# Mutating a helical minibinder against a DUF4276 family protein

The target is a DUF4276 family protein from Cyanophyceae, possibly a single domain of it: MIRLNIIVEGETEEIFVNNTLVDYLGQFQISTSACRITTNKAKGKKGGLENYAKVENDINRWLKQQSKQDVRFTTMFDLYALPNEFPSFEQANKLSDPYRKVELLETAFASSINDNRFIPYIQLHEFESLIFTNLEEIYKSFPEYDEYKNEINQLSTECNSYPSPEWINQGVTTAPSKRLAKIIPRYDKLKTTLAPQVIQKIGLVKIREKCLHFDQWITRLERL

The starting design is a 63-residue minibinder: NYLAEQKRRNALSLIRMIEENSRELREAVEAGDPEDAKLFALAVAFKSRLLKETVGRWERYSQ

Folding the sequences together gives this model.
């Protein structure tokens, strides 16, 4: 049985991995768990990808602690959250095609770690992109958001012009989480509660149909 | 049992999150902030429901 560790930056992704992906990948005889990346600094900030060297050191430490061939590591890091020091960051930022950009970053990340048990994945563009697969689920499944139905439908209509939810961050001020925060009050404090529930209601099948980069990642994990 | 251990680890993760949200809820109540209190109460409720389901599965996989 393959033991897969999914390295995540925050609670939202931890809940998603432990309560959605664990059960799904278990069907493929893959033992999955989330590993939350933490950078405890004197400034008191926790989580995130603020320092690539620390991220790389944590990953290398985990790989060294797990010497068995039945262990795998992957990531679920938001493209929007990557620090400037991330491998090939400047080179990737010259590309306008998000799929070429993320492939370049993932390839550079894999080369930097240099361990065949490591499978980089960078989420286009944020975890919340997956919610844009079916934004209507927010008010269909959660009656307290019915009062925002018109704003949610307008956002859904605007974003349906993109080829995929994975394209939505074409403006630097229009990241998926920022779009949600403009229409849902206190989304920044709500997301660890709302986002995992909405994703669970949408379901992996629909997300994978719309989000090809995410689908390719899950397909690769199925075959470990 | 691998599945039992996986659910046990998830339960511990959810407990940690509930403890943090409960602290945030306490702070909001003490500060007289009903909007934040409502948000953190919903977070505790959601994660408690997940925890109940997780513990039930842990019990079943342990049999």

One side of the site is a target helix carrying Glu11, Ile15, Asn18, Asn19, Val22 and Asp23, with a nearby strand from Ile30 to Ser33. The other side includes target residues Ser141 to Tyr145 and a largely helical stretch from Arg186 to Lys201. Helix 1 of the starting binder lies mainly along the first side, while helix 2 reaches both.

All structures here are computed, and each reported effect rests on a model's assessment of the interface rather than on a measurement. Every variant is built on the best design so far, called the current lead, and compared with it.

## Helix 1 near the target's Glu14

The first variant changes binder Ser13 to Ile. Its complex with the target is predicted to be less tight than that of the current lead, here the starting design. Ser13 hydrogen bonds to the target's Glu14, whereas Ile has no polar group to offer and only grazes target Glu14 and Asn18. The pose shifts, and the binder gains some packing along helix 2 but loses a hydrogen bond from Asn10 to target Asn19 and a salt bridge from Asp36 to target Lys189. A small hydroxyl side chain seems better suited to this spot, and Ser13 stays.

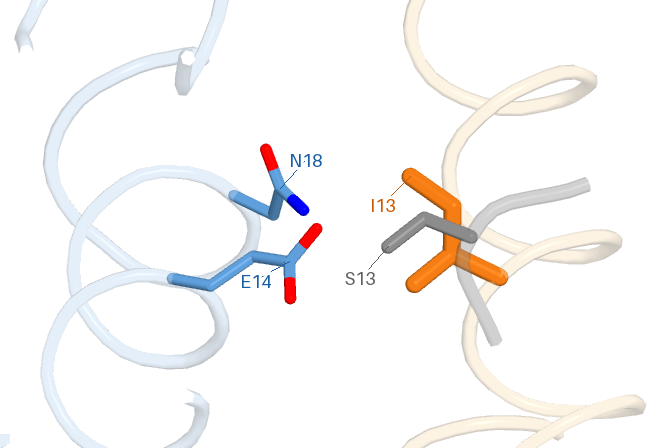
Binder Ser13 to Ile beside target Glu14 and Asn18, with the old side chain in gray, the new one in orange and target residues in blue. The close-ups each come from a single predicted structure, whose polar contacts are dashed; only those that persist from model to model count as bonds in the text.

One turn along, binder Met17 becomes Leu. This variant is likely to bind the target less avidly than the current lead. Met17 rests against target Glu11, Glu14 and Ile15, and Leu keeps Glu11 and Ile15 but no longer reaches Glu14. Although binder Leu50 picks up target Asn19, the shorter, branched Leu probably fits this surface less well than flexible Met. The mutation is dropped.

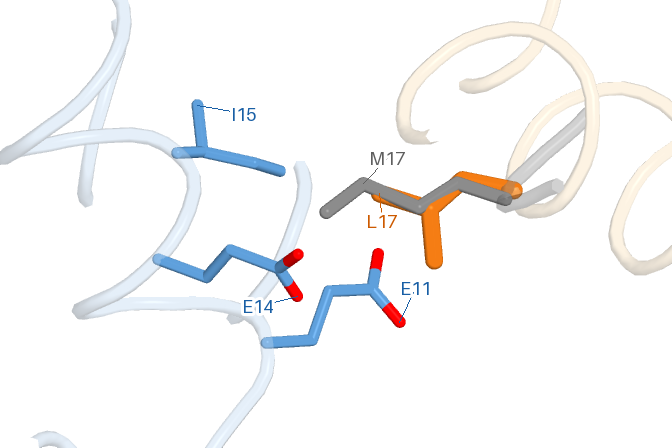
Binder Met17 to Leu, with target Glu11, Glu14 and Ile15.

## Helix 2 from the target's Arg186 to Lys201

Binder Leu39 to Ala is predicted to be beneficial for binding relative to the current lead. Leu39 lies against target Arg186, and Ala touches both Arg186 and Leu190 despite being smaller. Nearby, binder Asp33 gains a salt bridge to target Arg186 and binder Asp36 settles against target Arg186 and Lys189, while binder Phe46 loses its packing with target Gln197. Removing bulk plausibly lets this end of helix 2 sit closer to the basic patch. The Ala39 variant becomes the current lead.

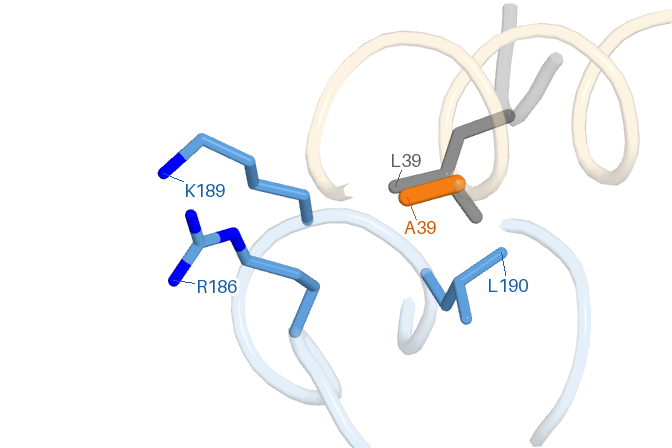
Binder Leu39 to Ala, with target Arg186, Lys189 and Leu190.

The next variant pairs binder Glu20 to Lys, on helix 1, with Leu50 to Asn, on helix 2. According to the model, it should bind less tightly than the current lead. Glu20 has no stable target contact, and Lys only brushes target Glu11. Asn50 replaces the packing of Leu against target Asn19 and Gln197 with a hydrogen bond to Asn19, while binder Asn10 loses its own hydrogen bond to that residue. New hydrogen bonds form elsewhere, but the lost nonpolar cover may matter more. The effects of the two mutations cannot be separated, and neither is kept.

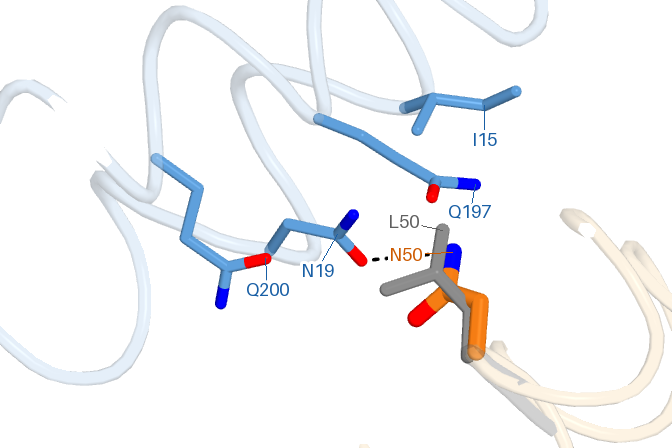
Binder Leu50 to Asn, with target Ile15, Asn19, Gln197 and Gln200.

With binder Asp36 changed to Trp, the complex is predicted to be looser than the current lead's. Both side chains lie against target Arg186 and Lys189, but only Asp forms a salt bridge with Arg186. The bridge from binder Arg16 to target Glu14 also disappears. An aromatic ring appears to be a poor substitute for negative charge beside these basic residues, so Asp36 stays.

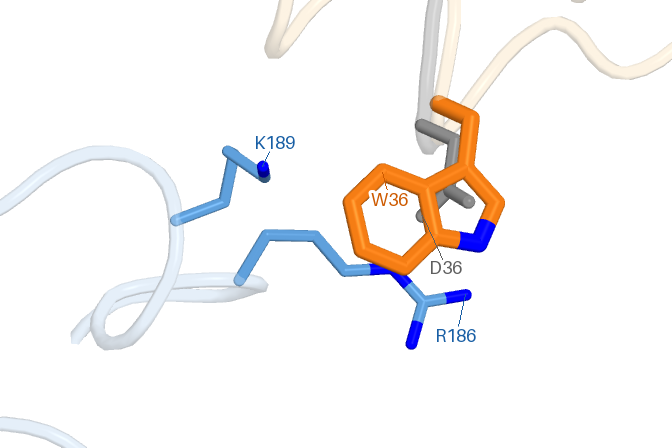
Binder Asp36 to Trp, with target Arg186 and Lys189.

Binder Ser13 to Glu, on helix 1, comes together with Arg49 to Lys. The variant is expected to bind less avidly than the current lead. Glu13 replaces the hydrogen bond to target Glu14 with a like charge beside it, and binder Arg16 and Met17 also lose hold of Glu14. Lys49 lacks the salt bridge that Arg makes to target Glu144 and lies near the positive target Lys201. Either change could be costly, and both are discarded.

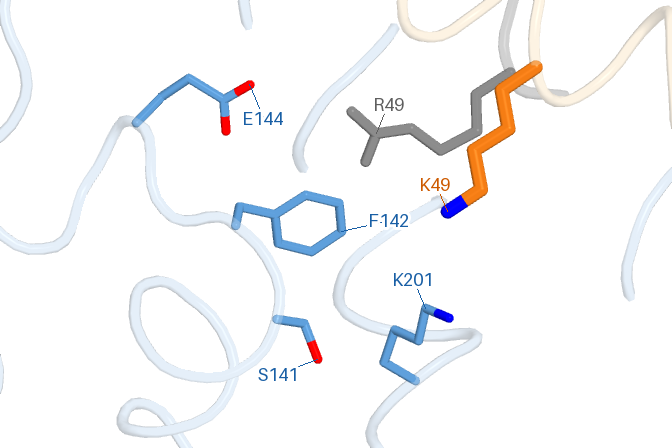
Binder Arg49 to Lys, with target Ser141, Phe142, Glu144 and Lys201.

Changing binder Phe40 to Glu and Arg49 to Leu is predicted to be detrimental to binding relative to the current lead. Glu40 trades the ring's packing against target Lys189 for a salt bridge to it, while Leu49 gives up target Glu144 and finds no lasting partner. Binder Phe46 also loses its contact with target Tyr145. A new salt bridge evidently does not guarantee a better prediction. Both variants lacking Arg49 fare worse, which hints at its value, though each carries another mutation. The lead is unchanged.

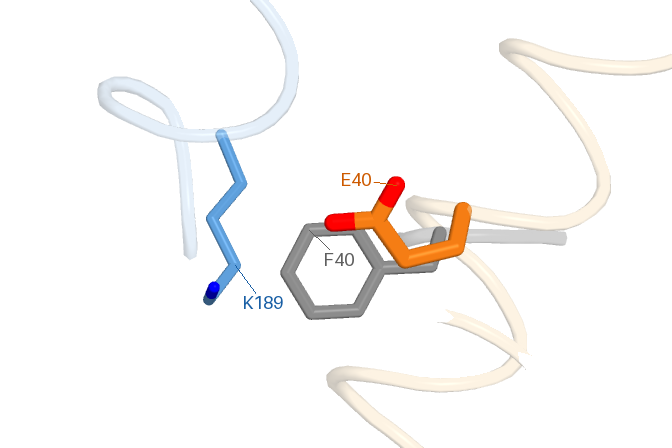
Binder Phe40 to Glu, with target Lys189.

## The target's strand and its Gln197 patch

At the start of helix 1, binder Tyr2 to Phe should, by prediction, bind about as well as the current lead. Tyr2 lies against target Ser31, and Phe extends that contact to target Met1, Gly26 and Ile30. The hydroxyl seems dispensable, but the broader contact brings no clear benefit, so Tyr2 remains.

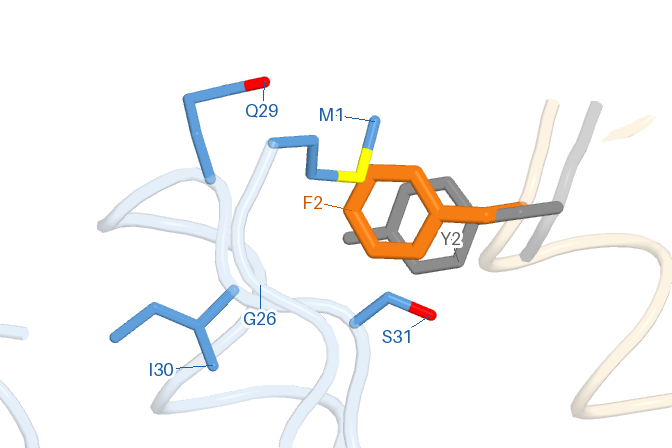
Binder Tyr2 to Phe, with target Met1, Gly26, Gln29, Ile30 and Ser31.

On helix 2, binder Leu50 to Tyr gives a complex predicted to be less tight than the current lead's. Tyr keeps Leu's contacts with target Asn19 and Gln197, adds target Ile15 and hydrogen bonds to the Gln197 backbone. These local gains do not explain the result. The distant salt bridge from binder Arg16 to target Glu14 is lost, so the large ring may slightly disturb how the binder sits. Leu50 is retained.

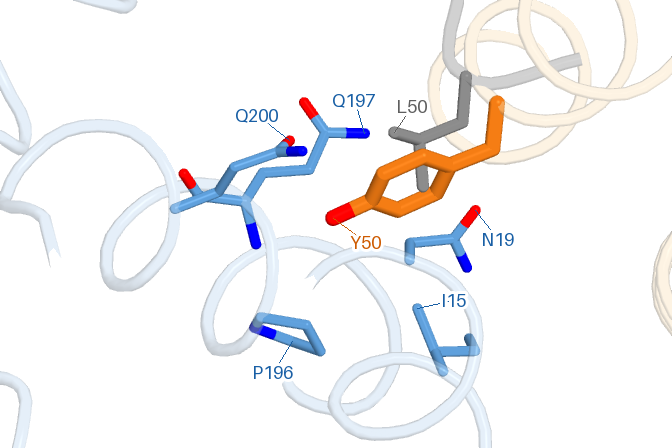
Binder Leu50 to Tyr, with target Ile15, Asn19, Pro196, Gln197 and Gln200.

## Helix 1 along the target's Ile15 to Asp23

The variant with binder Asn10 changed to Phe is predicted to bind more avidly than the current lead. Asn10 touches target Asn18 and hydrogen bonds to target Asn19. Phe gives up that bond and lies across Ile15, Asn18 and Asn19. Binder Lys7 now hydrogen bonds to the target's Asn18 backbone, and binder Arg57 to the backbone and side chain of Asn19, while binder Met17, Glu35 and Asp36 lose some packing. The ring probably covers nonpolar surface that Asn leaves open, with neighboring residues supplying the polar partners. Phe10 joins Ala39 in the current lead.

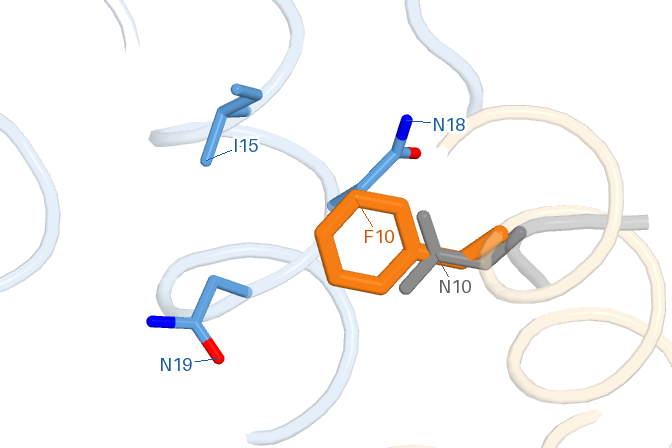
Binder Asn10 to Phe, with target Ile15, Asn18 and Asn19.

Binder Gln6 to His is predicted to be roughly neutral for binding relative to the current lead. His keeps the contact with target Val22, and also touches and hydrogen bonds to target Asn18. A hydrogen bond at such a site may do little more than replace one to water. The mutation is not carried forward.

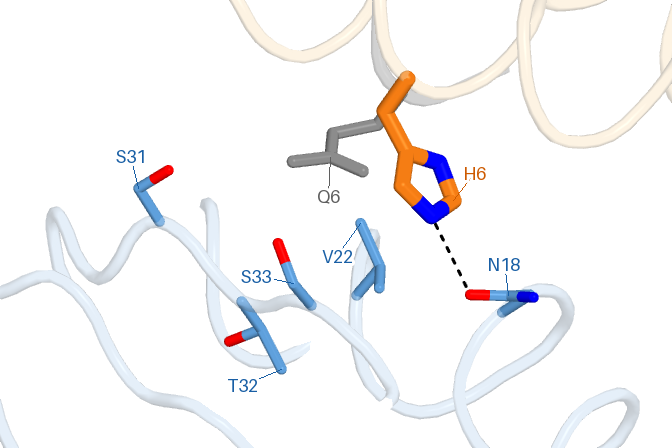
Binder Gln6 to His, with target Asn18, Val22, Ser31, Thr32 and Ser33.

A variant combining binder Gln6 to Glu with Lys47 to Ser, on helix 2, is modelled to bind more tightly than the current lead. Glu6 rests on target Val22 just as Gln does. Lys47 has a salt bridge to target Glu11, a hydrogen bond to target Thr192 and packing against target Thr193, all of which Ser exchanges for a faint touch on Thr193. Binder Phe46 also leaves Thr193, while binder Arg49 gains a hydrogen bond to the target's Ser141 backbone and approaches the like charge of target Lys201. These contacts do not readily account for the gain, and neither mutation can be credited alone. Both enter the current lead.

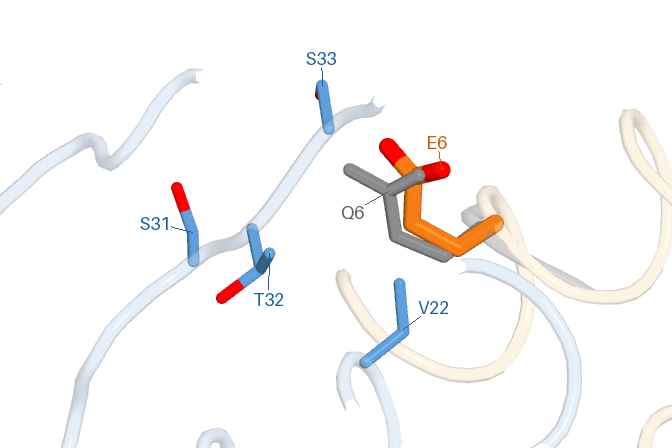
Binder Gln6 to Glu, with target Val22, Ser31, Thr32 and Ser33.

Binder Lys7 to Gln yields a complex predicted to hold less tightly than the current lead's. Lys7 bridges to target Asp23 and hydrogen bonds to the target's Asn18 backbone, whereas Gln only skims target Asn18 and Val22. Binder Arg57 also loses its links to target Asp23 and the Asn19 backbone. The long, positive side chain appears to support this whole polar network, and Lys7 stays.

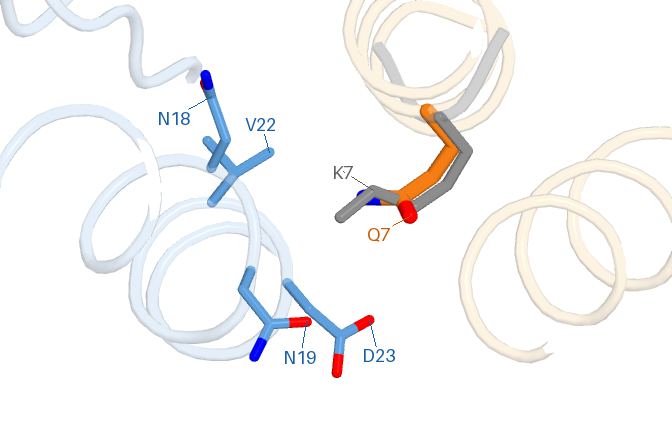
Binder Lys7 to Gln, with target Asn18, Asn19, Val22 and Asp23.

## The flanks and center of the interface

The variant carrying binder Tyr2 to Trp and Leu50 to Met is expected to bind about as well as the current lead. Trp2 spreads over target Met1, Gly26, Ile30 and Ser31 but lacks Tyr's hydrogen bond to the target's Thr32 backbone. Met50 adds target Ile15, Asn19 and Thr193 to Leu's contact with Gln197, while binder Arg57 loses a hydrogen bond to Asn19. Both substitutions may be tolerated, or their effects may cancel. Neither is adopted.

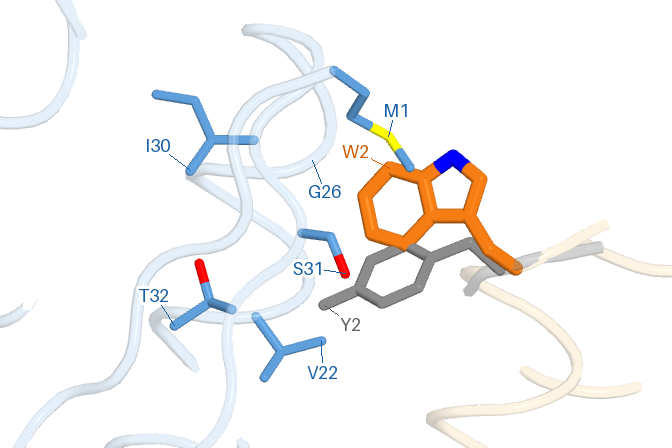
Binder Tyr2 to Trp, with target Met1, Val22, Gly26, Ile30, Ser31 and Thr32.

On helix 1, binder Glu24 to Asp is computed to be about neutral for binding relative to the current lead. Neither side chain makes a persistent target contact, so shortening the acid presumably changes little. Glu24 stays.

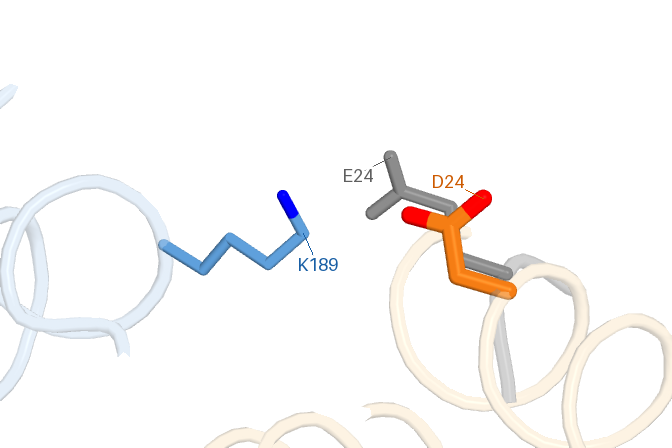
Binder Glu24 to Asp, with target Lys189.

Reversing the charge, with binder Glu24 to Lys, should in the model leave binding about equal to the current lead's. Lys likewise has no regular target partner, and far away binder Tyr2 exchanges its hydrogen bond to target Thr32 for contact with target Met1. Position 24 seems to lie outside the working interface, and the lead is unchanged.

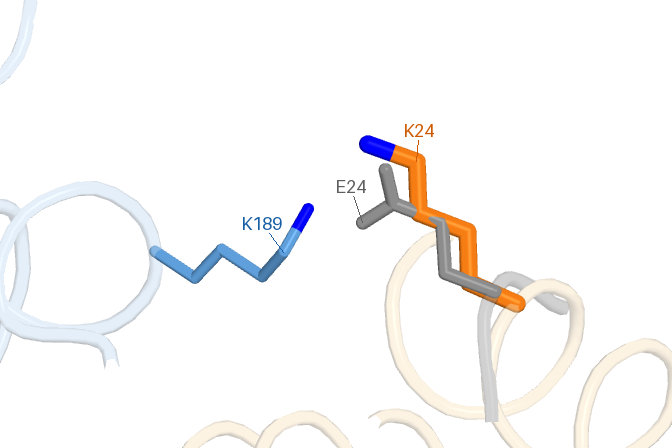
Binder Glu24 to Lys, with target Lys189.

With binder Phe10 changed to Arg, the complex is predicted to be far less tight than the current lead's. The ring's packing across target Ile15, Asn18 and Asn19 is gone, and Arg makes only glancing contact with target Asn19, Gln197 and Gln200. The pose shifts: binder Tyr2 leaves the target strand, binder Leu3 leaves target Val22, and binder Glu6 ends up beside the like charge of target Asp23. Taken with the Asn comparison, this suggests that the position needs a nonpolar face and accommodates a long, charged side chain poorly. Phe10 is kept.

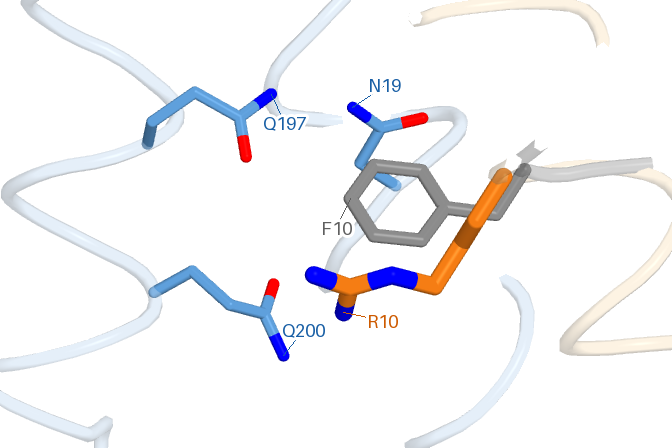
Binder Phe10 to Arg, with the old binder laid onto the new pose and target Asn19, Gln197 and Gln200 drawn.

## The interface as a whole

The best design overall carries Gln6 to Glu, Asn10 to Phe, Leu39 to Ala and Lys47 to Ser. It is predicted to bind far better than the starting design, and its modelled interface is confident.

Its sequence is: NYLAEEKRRFALSLIRMIEENSRELREAVEAGDPEDAKAFALAVAFSSRLLKETVGRWERYSQ

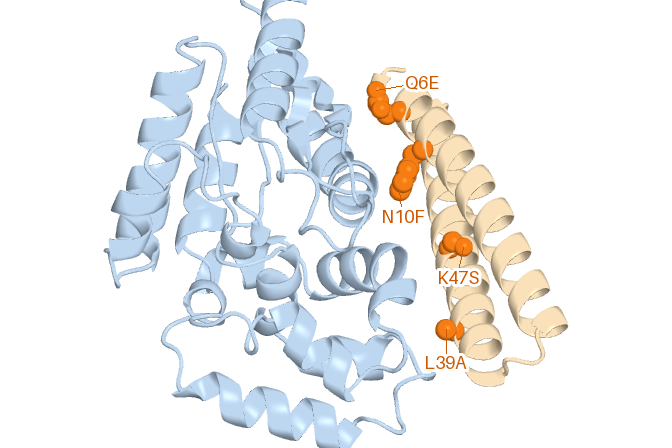
The whole final complex, with the target in pale blue, the binder in pale orange and the side chains that differ from the start as orange spheres.

On helix 1, the predictions favor an aromatic ring at binder position 10 over target Ile15, Asn18 and Asn19, flanked by a small polar Ser13 and a flexible Met17. They favor positive charge toward target Asp23, supplied by binder Lys7 and joined by Arg57 from helix 2. Binder position 2 appears to accept various aromatic residues, and position 24 either charge.

On helix 2, they favor an acid at binder position 36 facing target Arg186, a small residue at 39 and a medium-sized nonpolar one at 50. Binder Phe46 lies against target Phe142, Glu144, Tyr145, Leu190 and Leu194, although no variant tests its contribution. Support for binder Phe40, Arg49 and the Glu6 and Ser47 combination comes only from paired mutations.

The predictions argue against Arg at binder position 10, against removing the charge at 7 or 36, and against bulky side chains at 13 and 39 or Tyr at 50. Extra contacts alone are an unreliable guide: the modelled interface favors side chains that fit their own patch while leaving the surrounding pose intact.